Client: My target is the Fe-S cluster assembly protein HesB from Micrococcales: MLTLTENAGTVVSDLVSRASETDTAGLRIQQGDNRFDIAIADAPAPTEVVVEREGARVFMDAPVAQVLDEMTLDAVVTPEGDIRFALAPQL

My starting binder is this nanobody: EVQLVESGGGLVQPGRSLTLSCAASGSIFSTDAMGWYRQAPGKQRELVAAIQLGRTKYADSVKGRFTISRDNAKNSIYLQMNSLRPEDTALYYCARFGWDPDPSFYWGQGTQVTVSS

A model of the two together, with the target as the first chain:
Amino acid sequence: MLTLTENAGTVVSDLVSRASETDTAGLRIQQGDNRFDIAIADAPAPTEVVVEREGARVFMDAPVAQVLDEMTLDAVVTPEGDIRFALAPQL
Amino acid sequence: EVQLVESGGGLVQPGRSLTLSCAASGSIFSTDAMGWYRQAPGKQRELVAAIQLGRTKYADSVKGRFTISRDNAKNSIYLQMNSLRPEDTALYYCARFGWDPDPSFYWGQGTQVTVSS
């Protein structure tokens, strides 16, 4: 199962709260071409996998959740204020 | 702008060995994690092995048979596959995990491994 670092939980919660007023909102990770795309969603789809850390939610369909199994999502805010996400294996 | 090129796949008999290689170019740092996924026909892509800063992880189905390694000077990773089984038949993808802005996960075009009598 995908996990979130404390930093990722904080960043996701902040992004979601600025983009959506619902309590069910989260960050959706979707399959792109040779990469993943990230978007804010108001709620998970009925078939999506939901991963949570202290109120921060990430939504993925089953194929994406399988690819990201045993991975960790991390996030940082750069000195310029930009948000960056990274994926790393749970080692 | 990351490019990953896999090679070394082929047709082999059960019990034999293969070494896969992945050459990486573009914005890649020695601290980035890299790994191998595989996808068999009709199945979802699964993680086979990953490496970051000398630490490794393996799928249970390949532990003791497969070894991932990394050469930072060549920006390359390798997968040594020993004691191959028909169940290892799949398209094997090299993957890179990094800190670049979205998306932060890249993979290549894949190299086919077929294990058959």
């Amino acid at each position: 199962m995908l996990t979130l670092t404390e930093n990722a939980g904080t960043v996701v919660s902040d992004l979601v709260s600025r983009a959506s007023e619902t309590d069910t909102a989260g960050l959706r990770i979707q399959q792109g071409d040779n990469r993943f795309d990230i978007a804010i969603a108001d709620a998970p789809a009925p078939t999506e996998v939901v991963v949570e850390r202290e109120g921060a939610r990430v939504f993925m369909d089953a194929p994406v959740a399988q690819v990201l199994d045993e991975m960790t999502l991390d996030a940082v805010v750069t000195p310029e204020g930009d948000i960056r996400f990274a994926l790393a294996p749970q080692l | 702008e990351v490019q990953l090129v896999e090679s070394g796949g082929g047709l082999v008999q059960p019990g034999r060995s293969l070494t896969l290689s992945c050459a990486a170019s573009g914005s890649i740092f020695s601290t980035d994690a890299m790994g191998w996924y595989r996808q068999a026909p009709g199945k979802q892509r699964e993680l086979v092995a990953a490496i970051q800063l000398g630490r490794t992880k393996y799928a249970d189905s390949v532990k003791g048979r497969f070894t991932i390694s990394r050469d930072n000077a060549k920006n390359s990773i390798y997968l040594q596959m020993n004691s191959l089984r028909p169940e290892d038949t799949a398209l094997y993808y090299c993957a890179r995990f990094g800190w670049d802005p979205d998306p932060s996960f890249y993979w290549g075009q894949g190299t086919q491994v077929t294990v058959s009598s």

Where does it sit?

Consultant: Its CDR3 loop lies across a largely hydrophobic patch of target strands, including F36, I38, F85 and L87, with target R35 at the edge. Binder F97, W99 and F105 supply aromatic packing, while K57 in CDR2 forms a salt bridge with target E70. Numbering runs sequentially along each chain, without an antibody scheme. All structures and binding outcomes here are computed predictions, not measurements.

Client: What happens in the first trial, F97A/F105Q?

Consultant: It scores far below the start. Binder F97 originally rests against target M71 and L87, and binder F105 against target F36, V67, L68 and L87. The variant cannot be placed reliably, but trading both rings for a methyl and a polar amide probably removes too much hydrophobic packing.

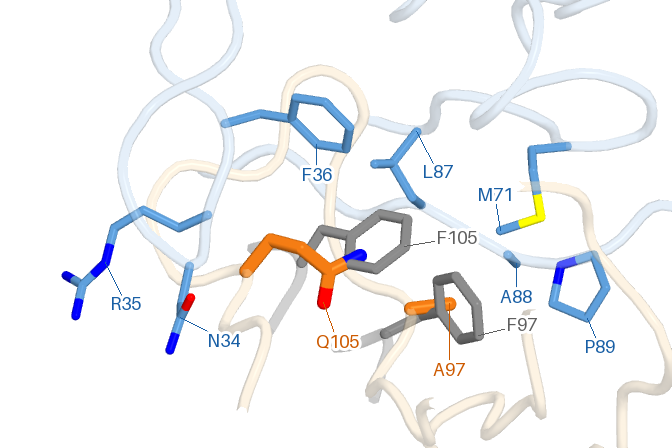
F97A/F105Q laid onto the earlier pose near target F36, M71 and L87, with old side chains gray, new ones orange and target residues blue. These views use one predicted model apiece and draw its polar contacts as dashes; the text follows the consensus of the predictions, so the two can differ.

Client: And P103F/F105L?

Consultant: It scores about level with the start, which stays in place. Binder P103 touches target R35, whereas phenylalanine reaches target I29, F36, I38, L73 and F85. The smaller leucine at 105 keeps only target F36, so gain and loss may cancel.

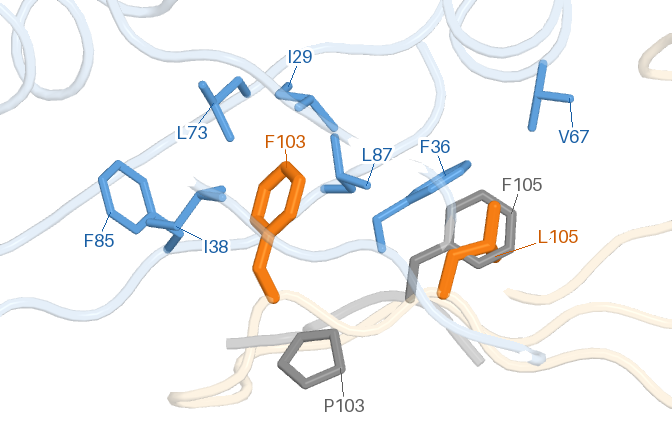
P103F/F105L beside target I29, F36, I38 and F85.

Client: How does G98E/Y106D fare?

Consultant: Predicted affinity decreases. Binder G98 grazes target F85, A86 and L87, and binder Y106 lies against target R35. The new contacts are uncertain, though a charged glutamate may be unwelcome beside that nonpolar stretch.

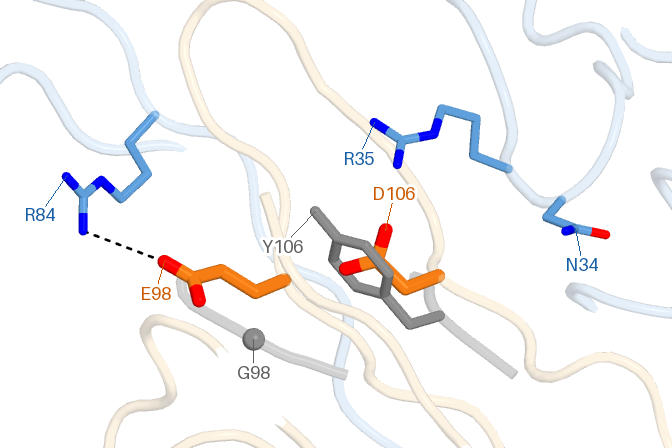
G98E/Y106D near target N34, R35 and R84.

Client: What about R55F/D100L?

Consultant: It is a poorer predicted binder than the start. Beforehand, binder R55 leans on target L91 and binder D100 just brushes target F85. Both edits replace charge with hydrophobic bulk, but without a dependable pose the contacts cannot explain the loss.

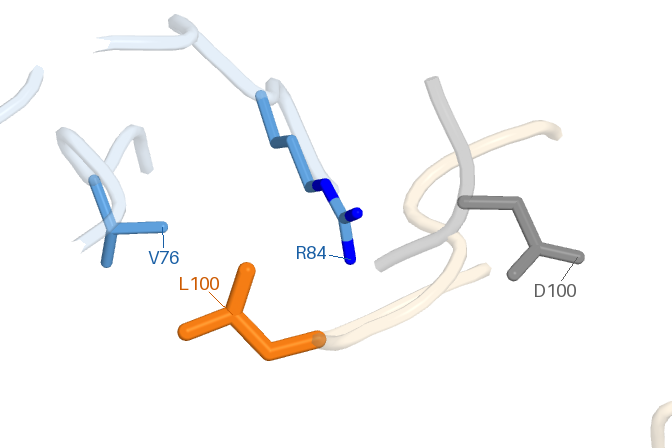
D100L laid onto the earlier pose near target V76 and R84.

Client: And K57Y/G98M?

Consultant: That scores below the start. Binder K57 pairs with target E70 and hydrogen bonds to the backbone of target Q90. The variant's placement is unclear, but tyrosine cannot form that salt bridge, and methionine may crowd the space beside target F85 to L87.

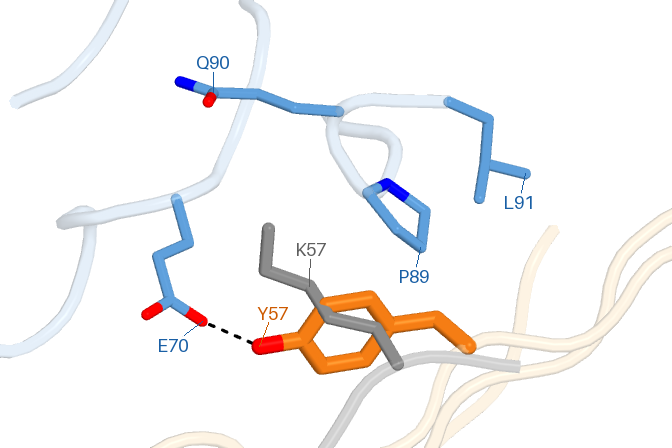
K57Y beside target E70, P89, Q90 and L91.

Client: What does L53D/P103F/S104P/F105L do?

Consultant: Predicted affinity increases, making this the best design so far. Binder 103 moves from target R35 to target I29, F36, I38, L68 and L87. Proline at 104 settles against target F85, A86 and L87, a stretch serine only skims, and binder L105 retains target F36 and L87. Since P103F/F105L alone is neutral, the difference lies with L53D/S104P. Position 53 has no lasting contact either way, so the proline's packing and stiffness are the likelier cause.

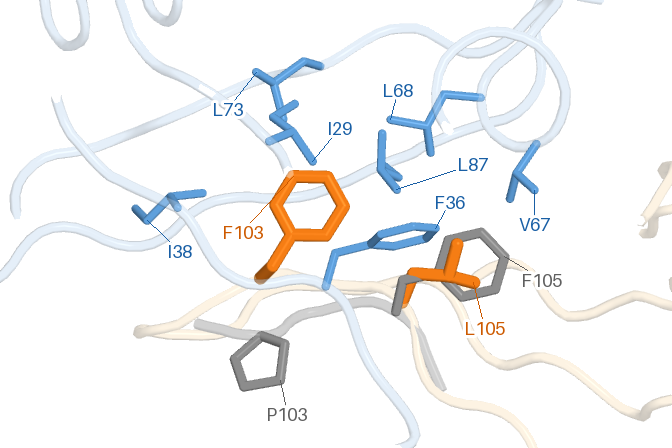
P103F/F105L among target I29, F36, I38, L68 and L87.

Client: With those edits carried forward, what about R55W/F97I?

Consultant: It scores below the best design so far. The edits alter binder R55's contact with target L91 and binder F97's with target M71 and L87. No trustworthy pose emerges, though branched isoleucine may fit less well than a flat ring.

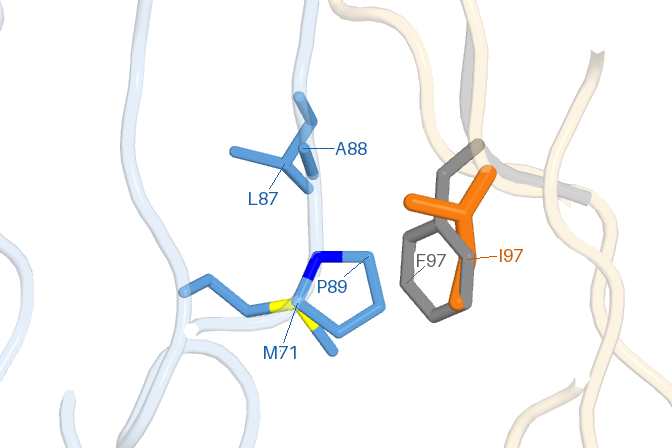
F97I near target M71, L87 and P89.

Client: And P101W/D102M?

Consultant: Predicted affinity decreases. Tryptophan keeps proline's contact with target R84 and adds target D82. Methionine, however, gives up binder D102's salt bridge to target R35 and hardly reaches target D37. The extra bulk may not repay the lost charge pair.

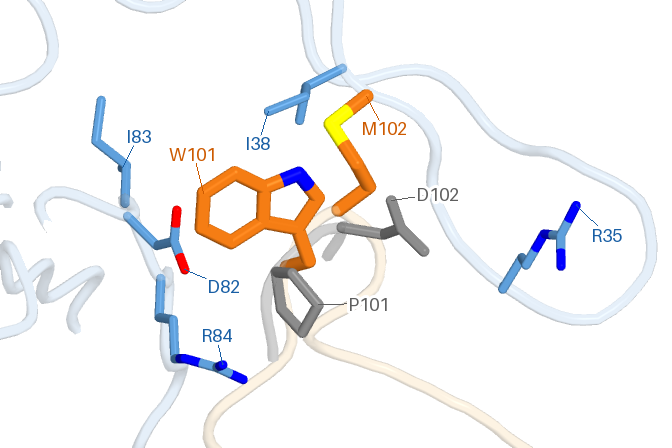
P101W/D102M near target R35, D82 and R84.

Client: How about T56L/K57Y/W99V/F103T?

Consultant: This is a poorer predicted binder. Position 56 loses a faint touch on target L91, and 57 trades its bonds to target E70 and Q90 for packing against target P89. Valine at 99 keeps target R84 and makes a backbone hydrogen bond with target F85, but lacks tryptophan's broad coverage. Threonine at 103 leaves the hydrophobic patch for target R35 and D37. Any of these could contribute.

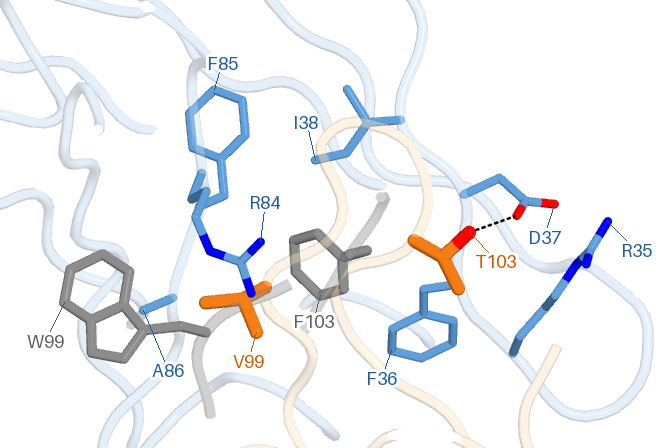
W99V/F103T beside target R35, D37, R84 and F85.

Client: What comes of Q52W/P101T/F103V/P104Q?

Consultant: It scores below the best design so far. Binder W52 gains packing with target P89 and L91, and binder V103 still finds hydrophobic partners, including target I38 and L87. But 101 lets go of target R84, and 104 no longer presses on target F85 to L87. Removing both prolines may also loosen the loop.

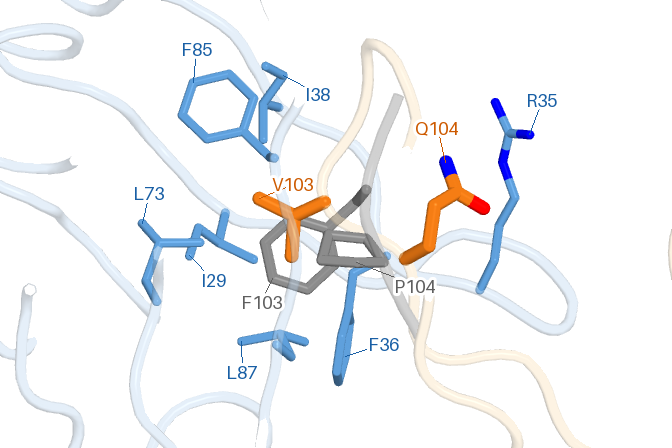
F103V/P104Q near target R35, I38, L73, F85 and L87.

Client: And G98P/Y106R?

Consultant: Predicted affinity increases sharply, and this becomes the best design so far. The contacts do not show why. Proline, like glycine, only grazes target F85 and A86, while arginine keeps tyrosine's contact with target R35 but brings like charges together. Proline may hold CDR3 in a favorable shape, though the trial does not separate the edits.

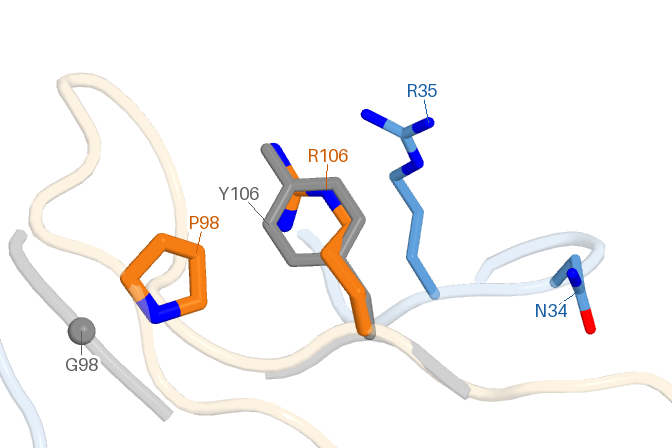
G98P/Y106R near target N34 and R35.

Client: Building on that, what does R55F/P98L give?

Consultant: A far poorer predicted binder. The edited positions keep their contacts: 55 with target L91, and 98 faintly with target F85 and A86. That leaves the drop unexplained, although losing proline's backbone restraint would fit.

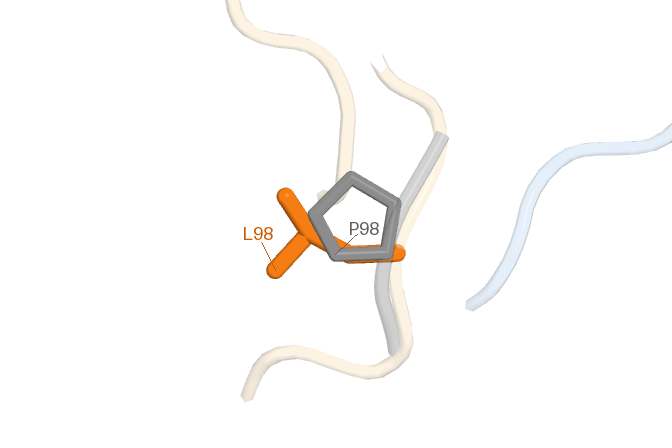
P98L, with no target residue close enough to draw.

Client: What about P98G/F103P?

Consultant: It scores far below the best design so far, and the binder sits differently. Binder F103's packing against target I29, F36, L68 and L87 disappears with proline, while glycine at 98 only skims target L87. The loop plausibly loses an anchor and some stiffness together.

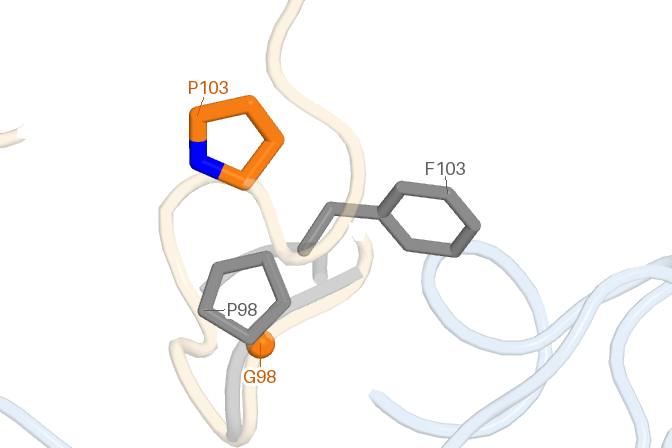
P98G/F103P with the old binder laid onto the new pose and no target residue close enough to draw.

Client: And F97W/W99V?

Consultant: Predicted affinity decreases steeply. The larger ring at 97 retains target M71 and L87 and adds target P89. At 99, tryptophan spans target A75, V76, R84, F85 and A86, of which valine keeps only R84. That lost coverage is a likely cause, though F97W may share the blame.

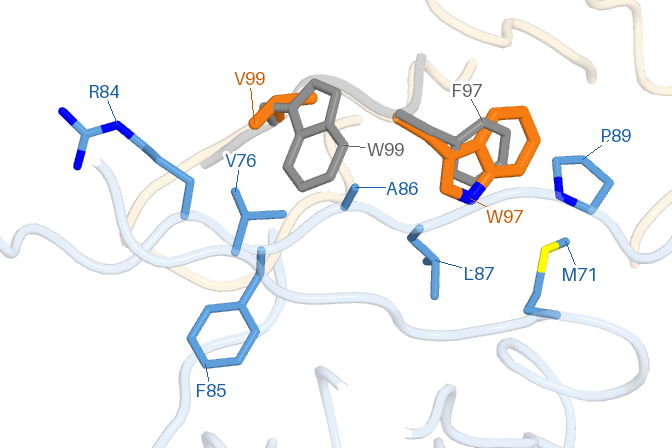
F97W/W99V beside target M71, V76, R84 and L87.

Client: How does R55G/P104S do?

Consultant: It is a much poorer predicted binder. Glycine scarcely reaches target L91, arginine's partner, and serine loses proline's hold on target F85 to L87. Neighboring binder F103 also shifts from target L68 toward L73 and F85, suggesting that the loop is seated differently.

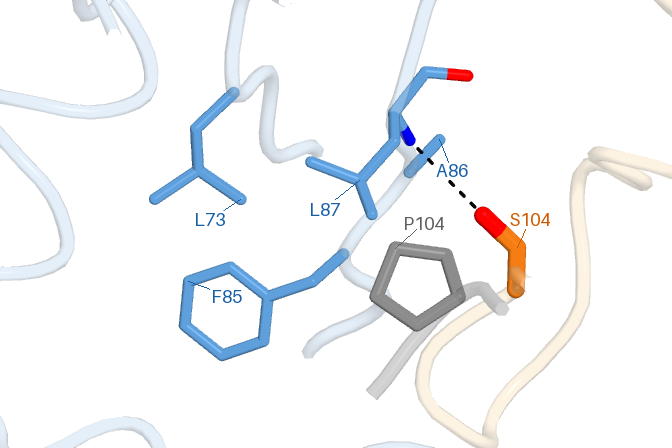
P104S near target L73, F85, A86 and L87.

Client: What about T31D/R106Y?

Consultant: It scores above the best design so far and takes its place. Binder 31 has no stable contact before or after. Restoring tyrosine at 106 replaces a like-charge approach to target R35 with a hydrogen bond. Target R35 also gains a salt bridge with binder D100 and a hydrogen bond with binder F103's backbone. Relieved repulsion is a plausible reason, though T31D may contribute.

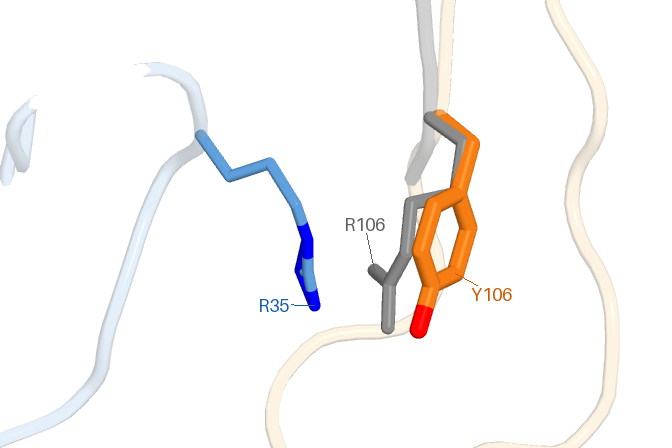
R106Y beside target R35.

Client: From there, what does T56W/F97V/W99F/P101W do?

Consultant: Predicted affinity decreases greatly. The edits shrink binder F97, which covers target M71 and L87, and binder W99, which spans target D74 to V76 and R84 to A86. They also add bulk at 56 and 101, near target L91 and R84 respectively. A poorer shape match seems likely, but the new pose is too uncertain to say.

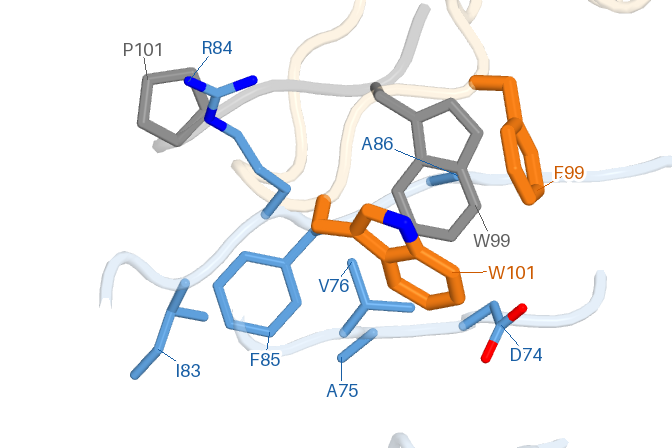
W99F/P101W laid onto the earlier pose near target D74, V76, R84 and F85.

Client: And Q52R/P104A?

Consultant: That scores far below the best design so far. Binder 52 remains marginal near target A88. Alanine loses proline's packing against target F85 to L87, and the hydrogen bonds from binder F103 and Y106 to target R35 vanish. This again suggests that P104 helps position its neighbors.

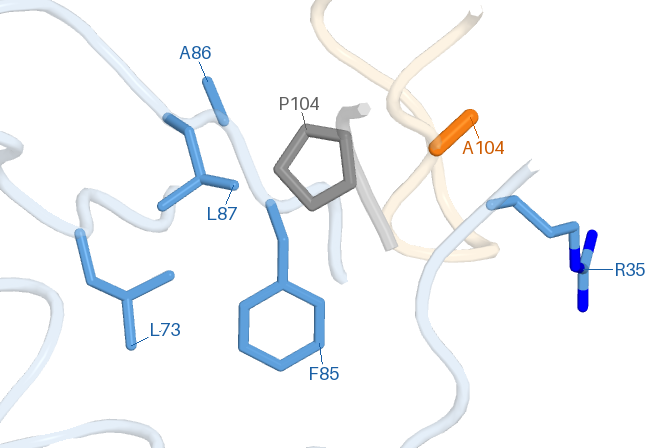
P104A near target R35, F85, A86 and L87.

Client: Which design comes out best overall?

Consultant: The one carrying T31D/L53D/G98P/P103F/S104P/F105L, which scores far above the start and has a confidently predicted interface: EVQLVESGGGLVQPGRSLTLSCAASGSIFSDDAMGWYRQAPGKQRELVAAIQDGRTKYADSVKGRFTISRDNAKNSIYLQMNSLRPEDTALYYCARFPWDPDFPLYWGQGTQVTVSS

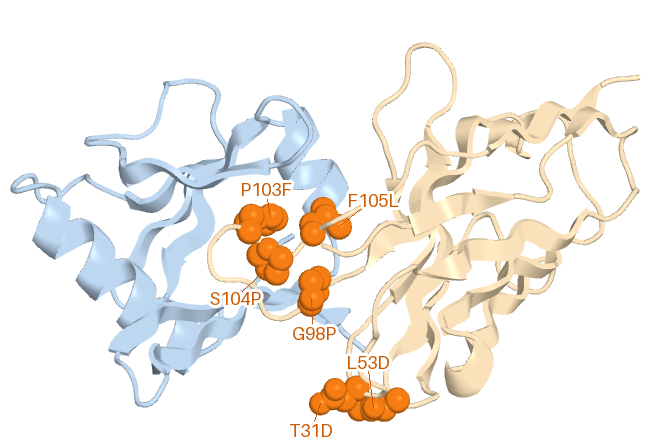
The final complex, with the target pale blue, the binder pale orange and side chains that differ from the start as orange spheres.

Client: So what does this target want from a binder?

Consultant: The predictions favor a hydrophobic, probably stiff CDR3 across the target's strands. That means binder F97 against target M71 and L87, a broad tryptophan at 99 over target V76 and F85, and binder F103 among target I29, F36, L68 and L87, with leucine alongside at 105. They favor proline at 104, which packs directly, and at 98, which may act through loop shape.

At the edges, they favor acidic or hydrogen-bonding partners for target R35, here binder D100 and Y106, along with binder K57's positive charge opposite target E70 and binder R55 against target L91. They disfavor shrinking the rings at 97, 99 and 103, replacing the prolines at 98, 101 and 104, or trading salt bridges for bulk. Because every trial combines edits, each preference for a single position remains an inference.